# Fitting a nanobody to a saccharopine dehydrogenase domain protein

The surface this nanobody covers consists of neighbouring helices and a loop, with exposed hydrophobic side chains lying beside a serine and an acidic aspartate. It belongs to a saccharopine dehydrogenase NADP-binding domain-containing protein from Enterobacterales.

Target sequence: MKTILIYGAAGYTGRMITAQATIAGLNIIVAGRKEQPLAALAKSLDVGMRVFSLEDKGEVIRQLKGVSVVLNCAGPFAGTAESLMSACIAQGIHYLDITAEINVYRLAESLGIWLRGLAAC

Starting nanobody: QVQLQESGGGLVQSGGSLRLSCAASRNISSLSRTGWYRQAPGNQRELVASISSDDFTLYVDSVKGRFTISRDIAENTVYLQMNSLNPEDTAVYYCKGSIRRGDRRTDYWGKGTQVTVSS

Backbone model:
Amino acid sequence: MKTILIYGAAGYTGRMITAQATIAGLNIIVAGRKEQPLAALAKSLDVGMRVFSLEDKGEVIRQLKGVSVVLNCAGPFAGTAESLMSACIAQGIHYLDITAEINVYRLAESLGIWLRGLAAC
Amino acid sequence: QVQLQESGGGLVQSGGSLRLSCAASRNISSLSRTGWYRQAPGNQRELVASISSDDFTLYVDSVKGRFTISRDIAENTVYLQMNSLNPEDTAVYYCKGSIRRGDRRTDYWGKGTQVTVSS
């Protein structure tokens, strides 16, 4: 089963995407900088959790172990989003962000199709 | 180890109601999530409804407003009240319970109960 890490999952859009991905049966890890809102989400949806900032590239690489897809719901930040994307490229992890997708239900469904395609590779 | 036993399935006419029960072998408050899945012939098993230890519920869109998941901690039982049934709800319904320890989640499944909705 392929694992999706959703960074910034405790935000409005991230919560919706995480819930739909869970309904779709995807294996989810929620991630972000702040433990409290993230822990509540992870408990309510019964998904994995990783708390880390994007400033230390080595830590980002370590925290992405076992992850197949990263969905960035926190949006791009100068310097910090590049760290997440760079770690994904270096580890062969697929990187997506939500700036191009406005329908969270379609995005969760598309992730399911995408992951089934990756398993075929 | 968690054992789950479903009951309450059967044949019902379109527009009718059924209530499914899932009895657990251990305190359901110790399960991180419990829920109902269904599988129609030729389809993959899909989530119908689930409820967390803090009573947060999830429903697939096709059942929202018609189905209600609940639990009775004293009876160690999870329920699915299914109203306004239609033939598309016909499937084997499975109870699932989960225990999470850190990053690992262990899932336990019941054997399933058939729900058939006639037109």

All structures here are computer-generated, and all binding effects are predicted from them rather than measured. Numbering runs sequentially along each chain, without an antibody scheme.

At the start, binder Ser32 and Arg33 in CDR1 and Arg100 and Arg105 in CDR3 surround the target loop's Asp46. CDR2 lies over target helix residues Ile23, Ser44 and Leu45, and binder framework residue Leu47 also touches that isoleucine.

## 1. D54N, F56Y, L58Q

Binder Asp54 hydrogen-bonds to target Ser44, Phe56 rests on target Ser44 and Leu45, and Leu58 meets target Ile23 and Leu45. How is predicted binding affected by D54N, F56Y and L58Q? Positively, and this mutant becomes the running best.

Asn54 keeps the hydrogen bond and reaches target Lys43, while Tyr56 retains the ring's contacts. Gln58 trades contact with target Leu45 for hydrogen bonds to target Thr22 and the Ala19 backbone. Binder Asp103 now touches target Ile29 and forms a salt bridge with target Arg50. The added polar contacts plausibly help, though no single mutation can take the credit.

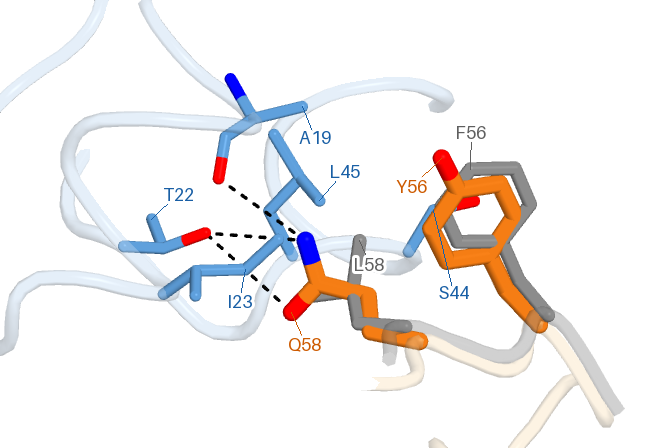
L58Q and F56Y (old side chains gray, new ones orange) with target Ala19, Thr22, Ile23, Ser44 and Leu45 (blue). In every panel, a dashed line is a polar contact in that particular model; a bond that most other predictions lack is treated as absent in the text.

## 2. S52H, N54H, R100W

Binder Ser52 touches target Ser44, and Asn54 contacts target Lys43 and Ser44. Arg100 pairs with target Asp46, hydrogen-bonds to its backbone and leans on target Val47. Would swapping the running best for the S52H, N54H, R100W mutant improve predicted binding? No, it is a large setback.

No reliable binding arrangement emerges. Tryptophan cannot supply arginine's salt bridge, and the histidines may crowd the helix.

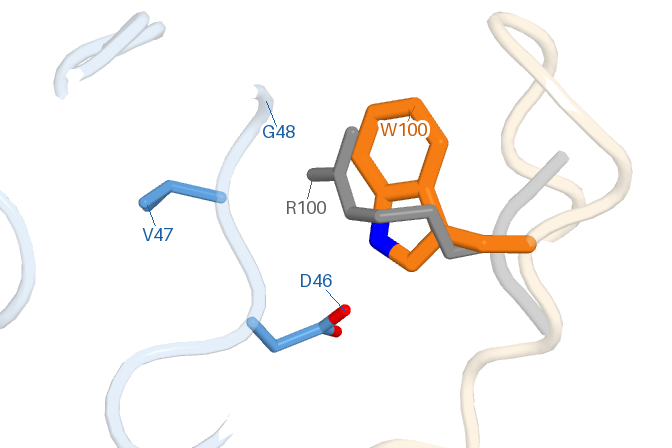
R100W, overlaid on the earlier design's pose, with target Asp46, Val47 and Gly48.

## 3. S32A, Y56N, R100I

Binder Ser32 and Arg100 hydrogen-bond to target Asp46, while Tyr56 covers target Ser44 and Leu45. Up, down or flat: predicted binding after S32A, Y56N and R100I? Far down.

The nanobody's placement becomes uncertain. Alanine and isoleucine offer the aspartate no polar side chain, and asparagine lacks the ring's breadth, so any of these mutations could contribute.

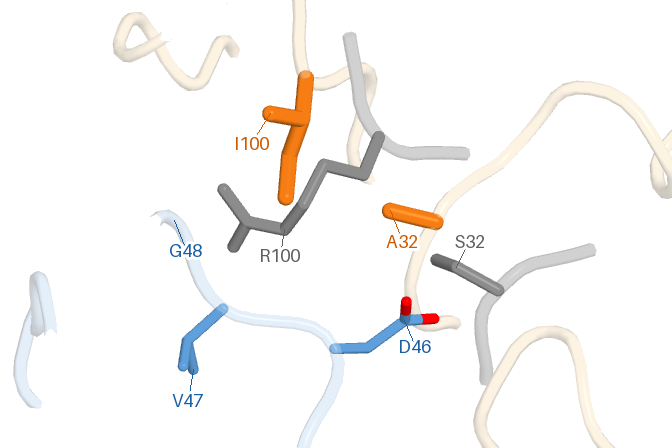
R100I and S32A with target Asp46, Val47 and Gly48.

## 4. S52L, N54E, R105K

Binder Ser52 and Asn54 meet target Ser44, while Arg105 only grazes target Asp46. Is the S52L, N54E, R105K mutant predicted to bind more strongly than the running best? No, much more weakly.

There is no dependable structure to explain this. Extra bulk or charge beside the target helix is one possibility, and lysine's shorter reach is another.

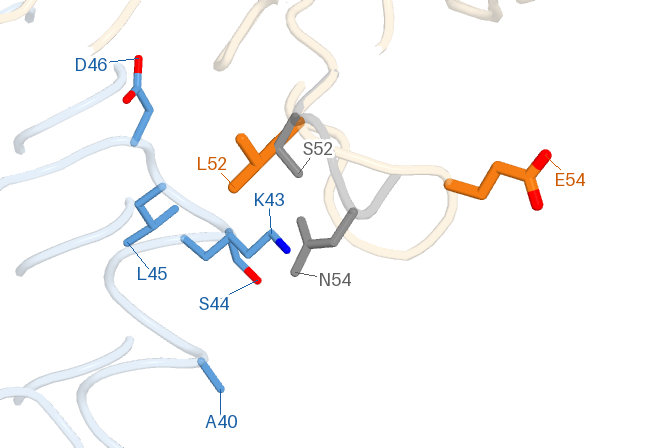
S52L and N54E, overlaid on the earlier design's pose, with target Lys43, Ser44 and Leu45.

## 5. D103E

In CDR3, binder Asp103 touches Ile29 and pairs with Arg50, both on target strands. How is predicted binding affected by D103E? Positively, so Glu103 joins the running best.

Glutamate makes the same contacts, which therefore do not explain the gain. Its extra methylene may let the carboxylate meet the arginine with less strain.

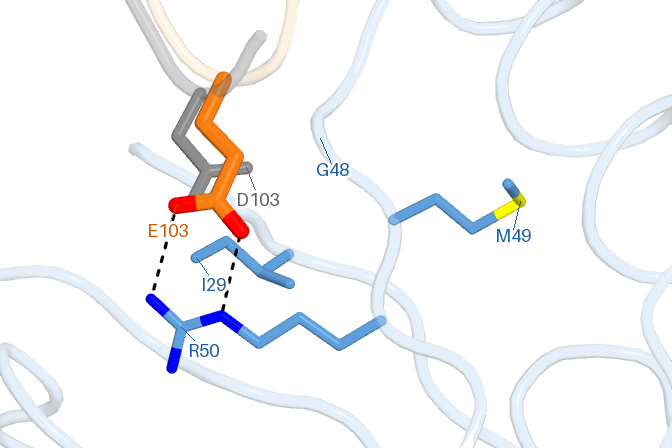
D103E with target Ile29, Gly48, Met49 and Arg50.

## 6. S32G, Y56K

Binder Ser32 hydrogen-bonds to target Asp46, and Tyr56 lies against target Ser44 and Leu45. Would adopting S32G and Y56K improve on the running best? No, the prediction is a major setback.

The mutant finds no clear position on the target. Glycine removes a hydroxyl and may loosen CDR1, while charged, flexible lysine is probably a poor cover for leucine.

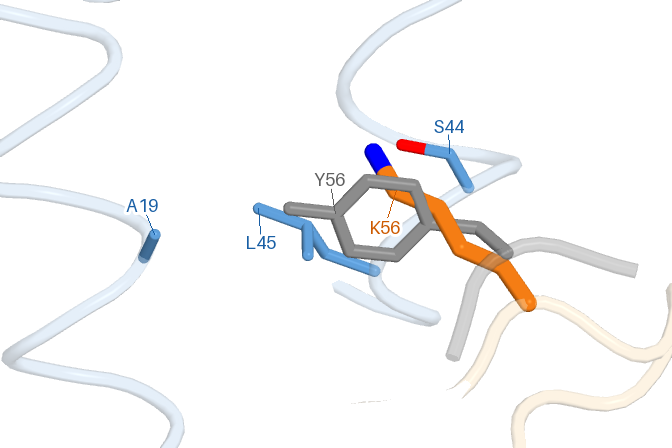
Y56K with target Ala19, Ser44 and Leu45.

## 7. R33S, Y56F

Binder Arg33 hydrogen-bonds to the target's Ser44 backbone and touches target Asp46, while Tyr56 covers target Ser44 and Leu45. Up, down or flat: predicted binding after R33S and Y56F? Up, and both mutations enter the running best.

Ser33 hydrogen-bonds to target Asp46, and Phe56 keeps the ring's contacts. Binder Arg105 regains a bond to that aspartate's backbone, though Arg100 loses some packing there. Gln58 now rests on target Leu45, and Glu103 on target Arg50. The smaller serine may let the loops settle closer, but its effect is not separated from that of Y56F.

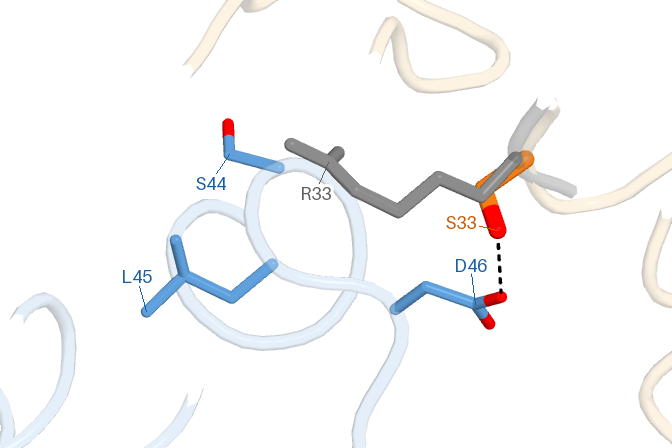
R33S with target Ser44, Leu45 and Asp46.

## 8. S53E, E103Q, R105Q

Binder Ser53 grazes target Lys43, Glu103 pairs with target Arg50, and Arg105 bonds to the target's Asp46 backbone. Is the S53E, E103Q, R105Q mutant a stronger predicted binder than the running best? No, a far weaker one.

Its interface cannot be modelled reliably. Neutral Gln103 cannot form a salt bridge, and Gln105 may fall short of the target loop.

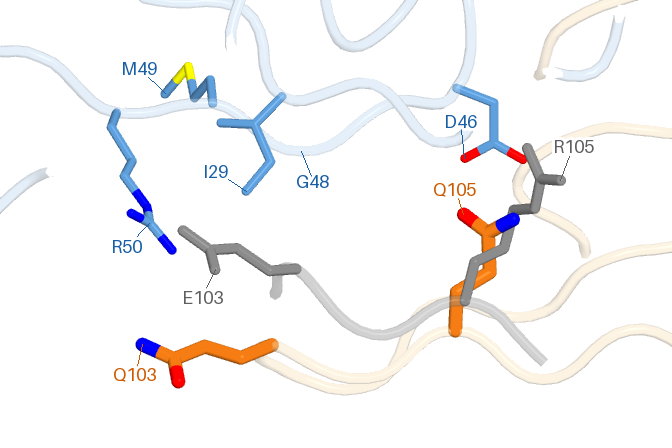
E103Q and R105Q, overlaid on the earlier design's pose, with target Ile29, Asp46 and Arg50.

## 9. N54R

Binder Asn54 leans on target Lys43 and hydrogen-bonds to target Ser44. How is predicted binding affected by N54R? Negatively.

Arg54 loses the hydrogen bond and only brushes the lysine. It is probably too long for the short link to serine, and its positive charge may be unwelcome beside lysine.

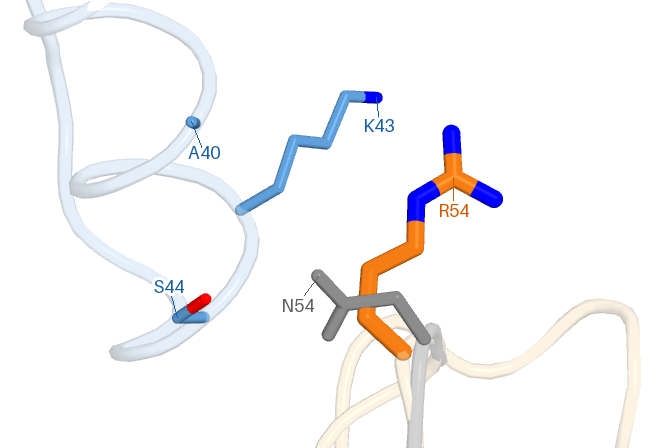
N54R with target Ala40, Lys43 and Ser44.

## 10. N54Y

The running best still has Asn54 against target Lys43 and Ser44. Would swapping it for the N54Y mutant improve predicted binding? No, it is a setback.

Tyr54 keeps contact with the lysine but makes no bond to the serine. Since charged and aromatic replacements both lose that hydrogen bond, its absence is the likeliest shared cause.

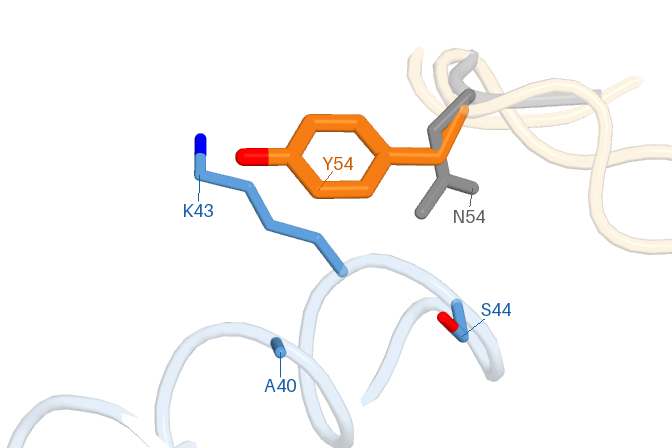
N54Y with target Ala40, Lys43 and Ser44.

## 11. S53E, F56L

Binder Ser53 scarcely reaches target Lys43, while Phe56 sits on target Ser44 and Leu45. Up, down or flat: predicted binding after S53E and F56L? Sharply down.

No trustworthy complex results. Leucine is hydrophobic too, so the flat ring's shape may matter, although the new glutamate could equally be responsible.

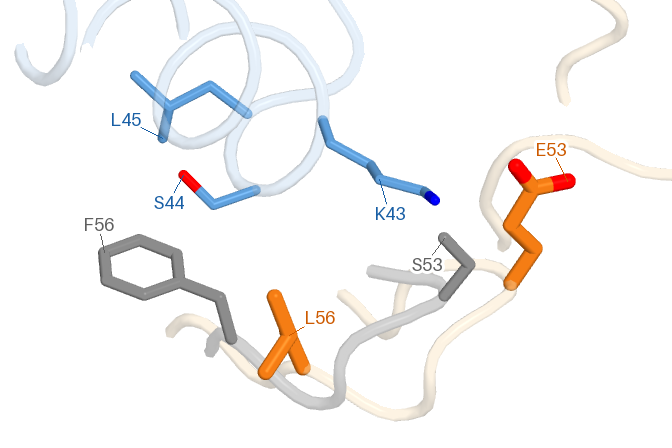
F56L and S53E with target Lys43, Ser44 and Leu45.

## 12. S52F, Y59W

Binder Ser52 touches target Ser44, and Tyr59 skims target Ile23. Is the S52F, Y59W mutant expected to bind more strongly than the running best? No, more weakly.

Phe52 spreads over target Ser44, Leu45 and Asp46, while Trp59 stays peripheral. Binder Asn54 still touches target Ser44 but loses its hydrogen bond and its contact with target Lys43, and Phe56 leaves that serine. The new ring seems to gain contacts at its neighbours' expense.

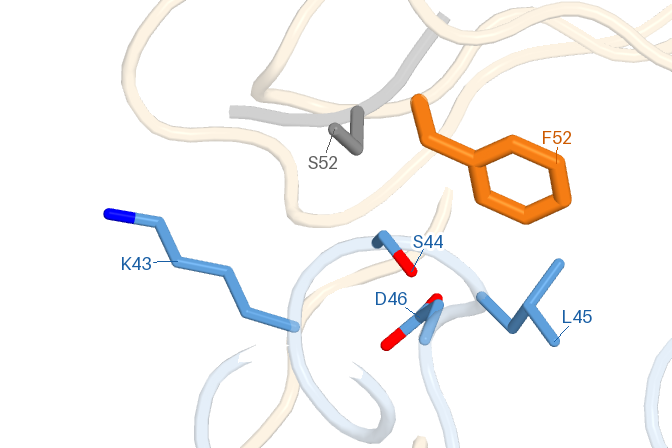
S52F with target Lys43, Ser44, Leu45 and Asp46.

## 13. S52Y, R100S

Binder Ser52 sits against target Ser44, and Arg100 holds target Asp46 and Val47. How is predicted binding affected by S52Y and R100S? Very negatively.

The binding mode is left unresolved. Serine cannot replace arginine's charge or reach, and tyrosine may crowd CDR2.

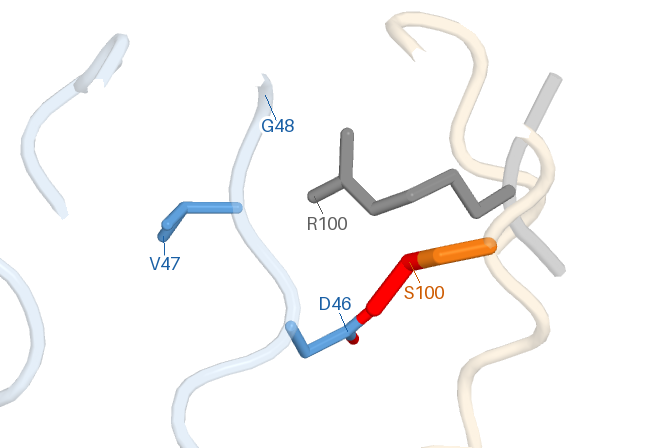
R100S with target Asp46, Val47 and Gly48.

## 14. S53K, F56Y, R100T

Binder Ser53 brushes target Lys43, Phe56 covers target Ser44 and Leu45, and Arg100 pairs with target Asp46. Would adopting S53K, F56Y and R100T improve predicted binding? No, it is a severe setback.

No convincing fit appears. Earlier running bests tolerate Tyr56, so suspicion falls on the lost salt bridge or on placing lysine beside lysine.

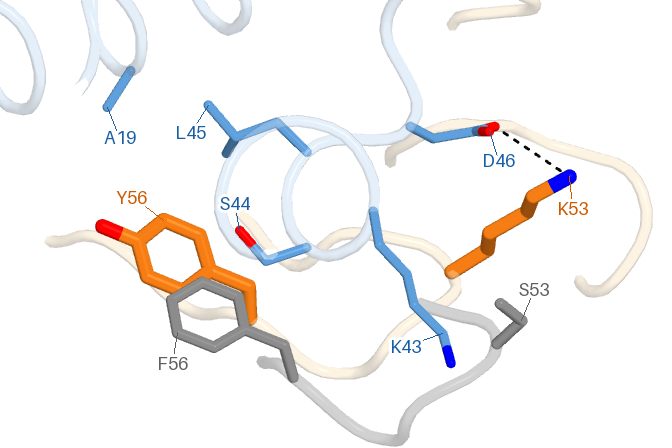
F56Y and S53K with target Lys43, Ser44 and Leu45.

## 15. F56Y, R105I

Binder Phe56 rests on target Ser44 and Leu45, and Arg105 bonds to the target's Asp46 backbone. Up, down or flat: predicted binding after F56Y and R105I? Far down.

The mutant cannot be placed with certainty. R105I is the likelier cause, since isoleucine's side chain cannot donate a hydrogen bond, but tyrosine may add to the cost.

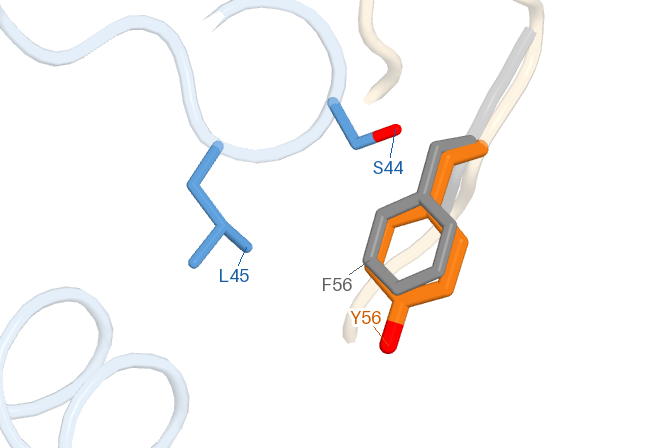
F56Y, overlaid on the earlier design's pose, with target Ser44 and Leu45.

## 16. N54Q, R100K

Binder Asn54 bonds to target Ser44, while Arg100 engages both the side chain and backbone of target Asp46. Is the N54Q, R100K mutant a stronger predicted binder than the running best? No, a much weaker one.

Although both mutations are conservative, no reliable interface remains. Geometry probably matters: glutamine is longer than asparagine, and lysine lacks arginine's broad hydrogen-bonding group.

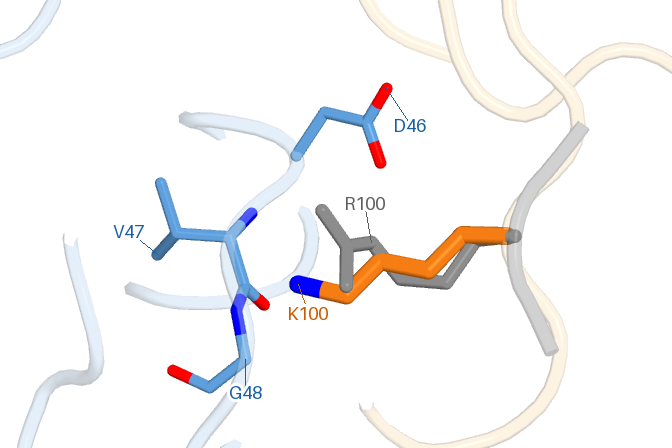
R100K, overlaid on the earlier design's pose, with target Asp46, Val47 and Gly48.

## 17. S53K, E103Q, R105N

Binder Ser53 lies near target Lys43, Glu103 meets target Ile29 and Arg50, and Arg105 bonds to target Asp46. How is predicted binding affected by S53K, E103Q and R105N? Very negatively.

The nanobody's position is unclear. Mutant 8 fares similarly with the opposite charge at position 53, suggesting that the CDR3 losses matter, though position 53 might also reject long side chains.

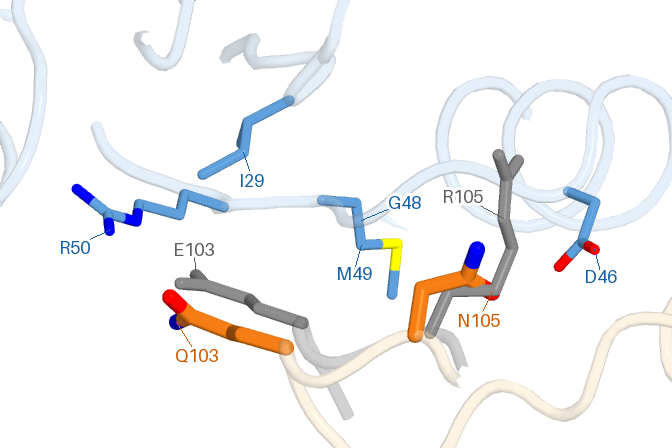
E103Q and R105N, overlaid on the earlier design's pose, with target Ile29, Asp46 and Arg50.

## 18. R105H

Binder Arg105 hydrogen-bonds to the backbone of target Asp46. Would swapping the running best for the R105H mutant improve predicted binding? No, it is a setback.

His105 makes no lasting contact with the target. This lone mutation shows that arginine contributes to the prediction, probably through its reach.

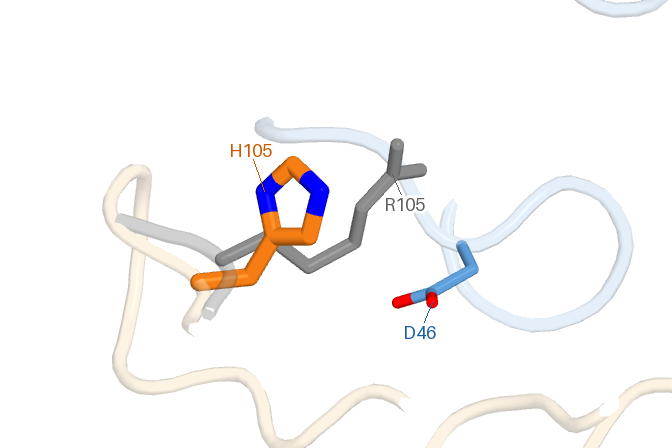
R105H with target Asp46.

## 19. N54R, F56H, Q58V

Binder Asn54 and Phe56 cover the target helix from Lys43 to Leu45. Gln58 bonds to target Ala19 and Thr22 and touches target Ile23 and Leu45. Up, down or flat: predicted binding after N54R, F56H and Q58V? Steeply down.

No dependable complex emerges. N54R is unfavourable even alone, and a more polar ring and the loss of glutamine's amide may compound the damage.

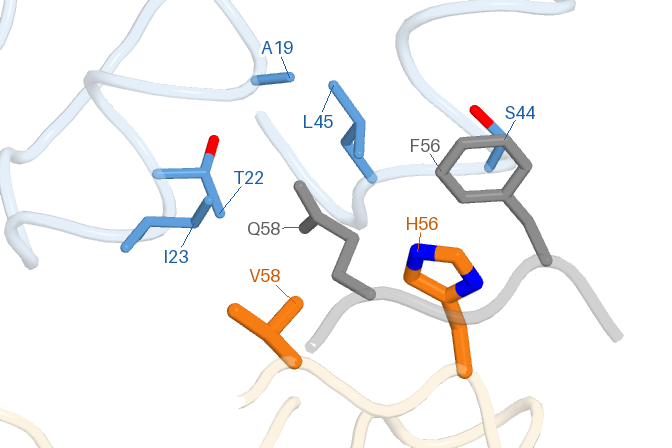
Q58V and F56H with target Ala19, Thr22, Ile23, Ser44 and Leu45.

## The overall best design

Mutant 7 is the overall best, carrying R33S, D54N, L58Q and D103E, with position 56 back at phenylalanine. It is predicted to bind far better than the start, and its interface is modelled with confidence.

Final nanobody: QVQLQESGGGLVQSGGSLRLSCAASRNISSLSSTGWYRQAPGNQRELVASISSNDFTQYVDSVKGRFTISRDIAENTVYLQMNSLNPEDTAVYYCKGSIRRGERRTDYWGKGTQVTVSS

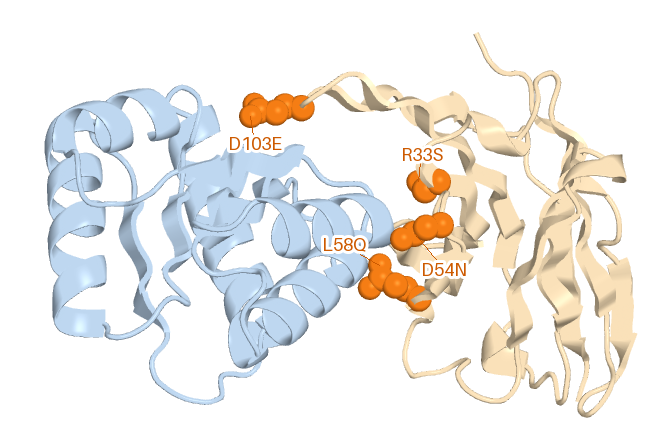
The whole final complex, with the target pale blue, the binder pale orange and side chains that differ from the start as orange spheres.

## What this target wants from a binder

The predictions favor surrounding target Asp46 with hydrogen-bond donors: small serines at binder positions 32 and 33, and long arginines at 100 and 105. Every mutant lacking Arg100 fares far worse, though each carries other mutations too. Opposite target Arg50, they favor an acid at binder position 103, with glutamate ahead of aspartate.

Along the helices, the favored binder has a small residue at 52, a short hydrogen-bonding side chain at 54 for target Ser44, and an aromatic ring at 56 over target Leu45. Glutamine at 58 combines packing with hydrogen bonds to target Ala19 and Thr22.

The predictions argue against bulky residues at binder position 54 and against shortening Arg105. Less directly, from combined mutations, they discourage bulk at 52, long charged residues at 53, and removing the hydroxyl at 32, the ring at 56 or the charge at 103.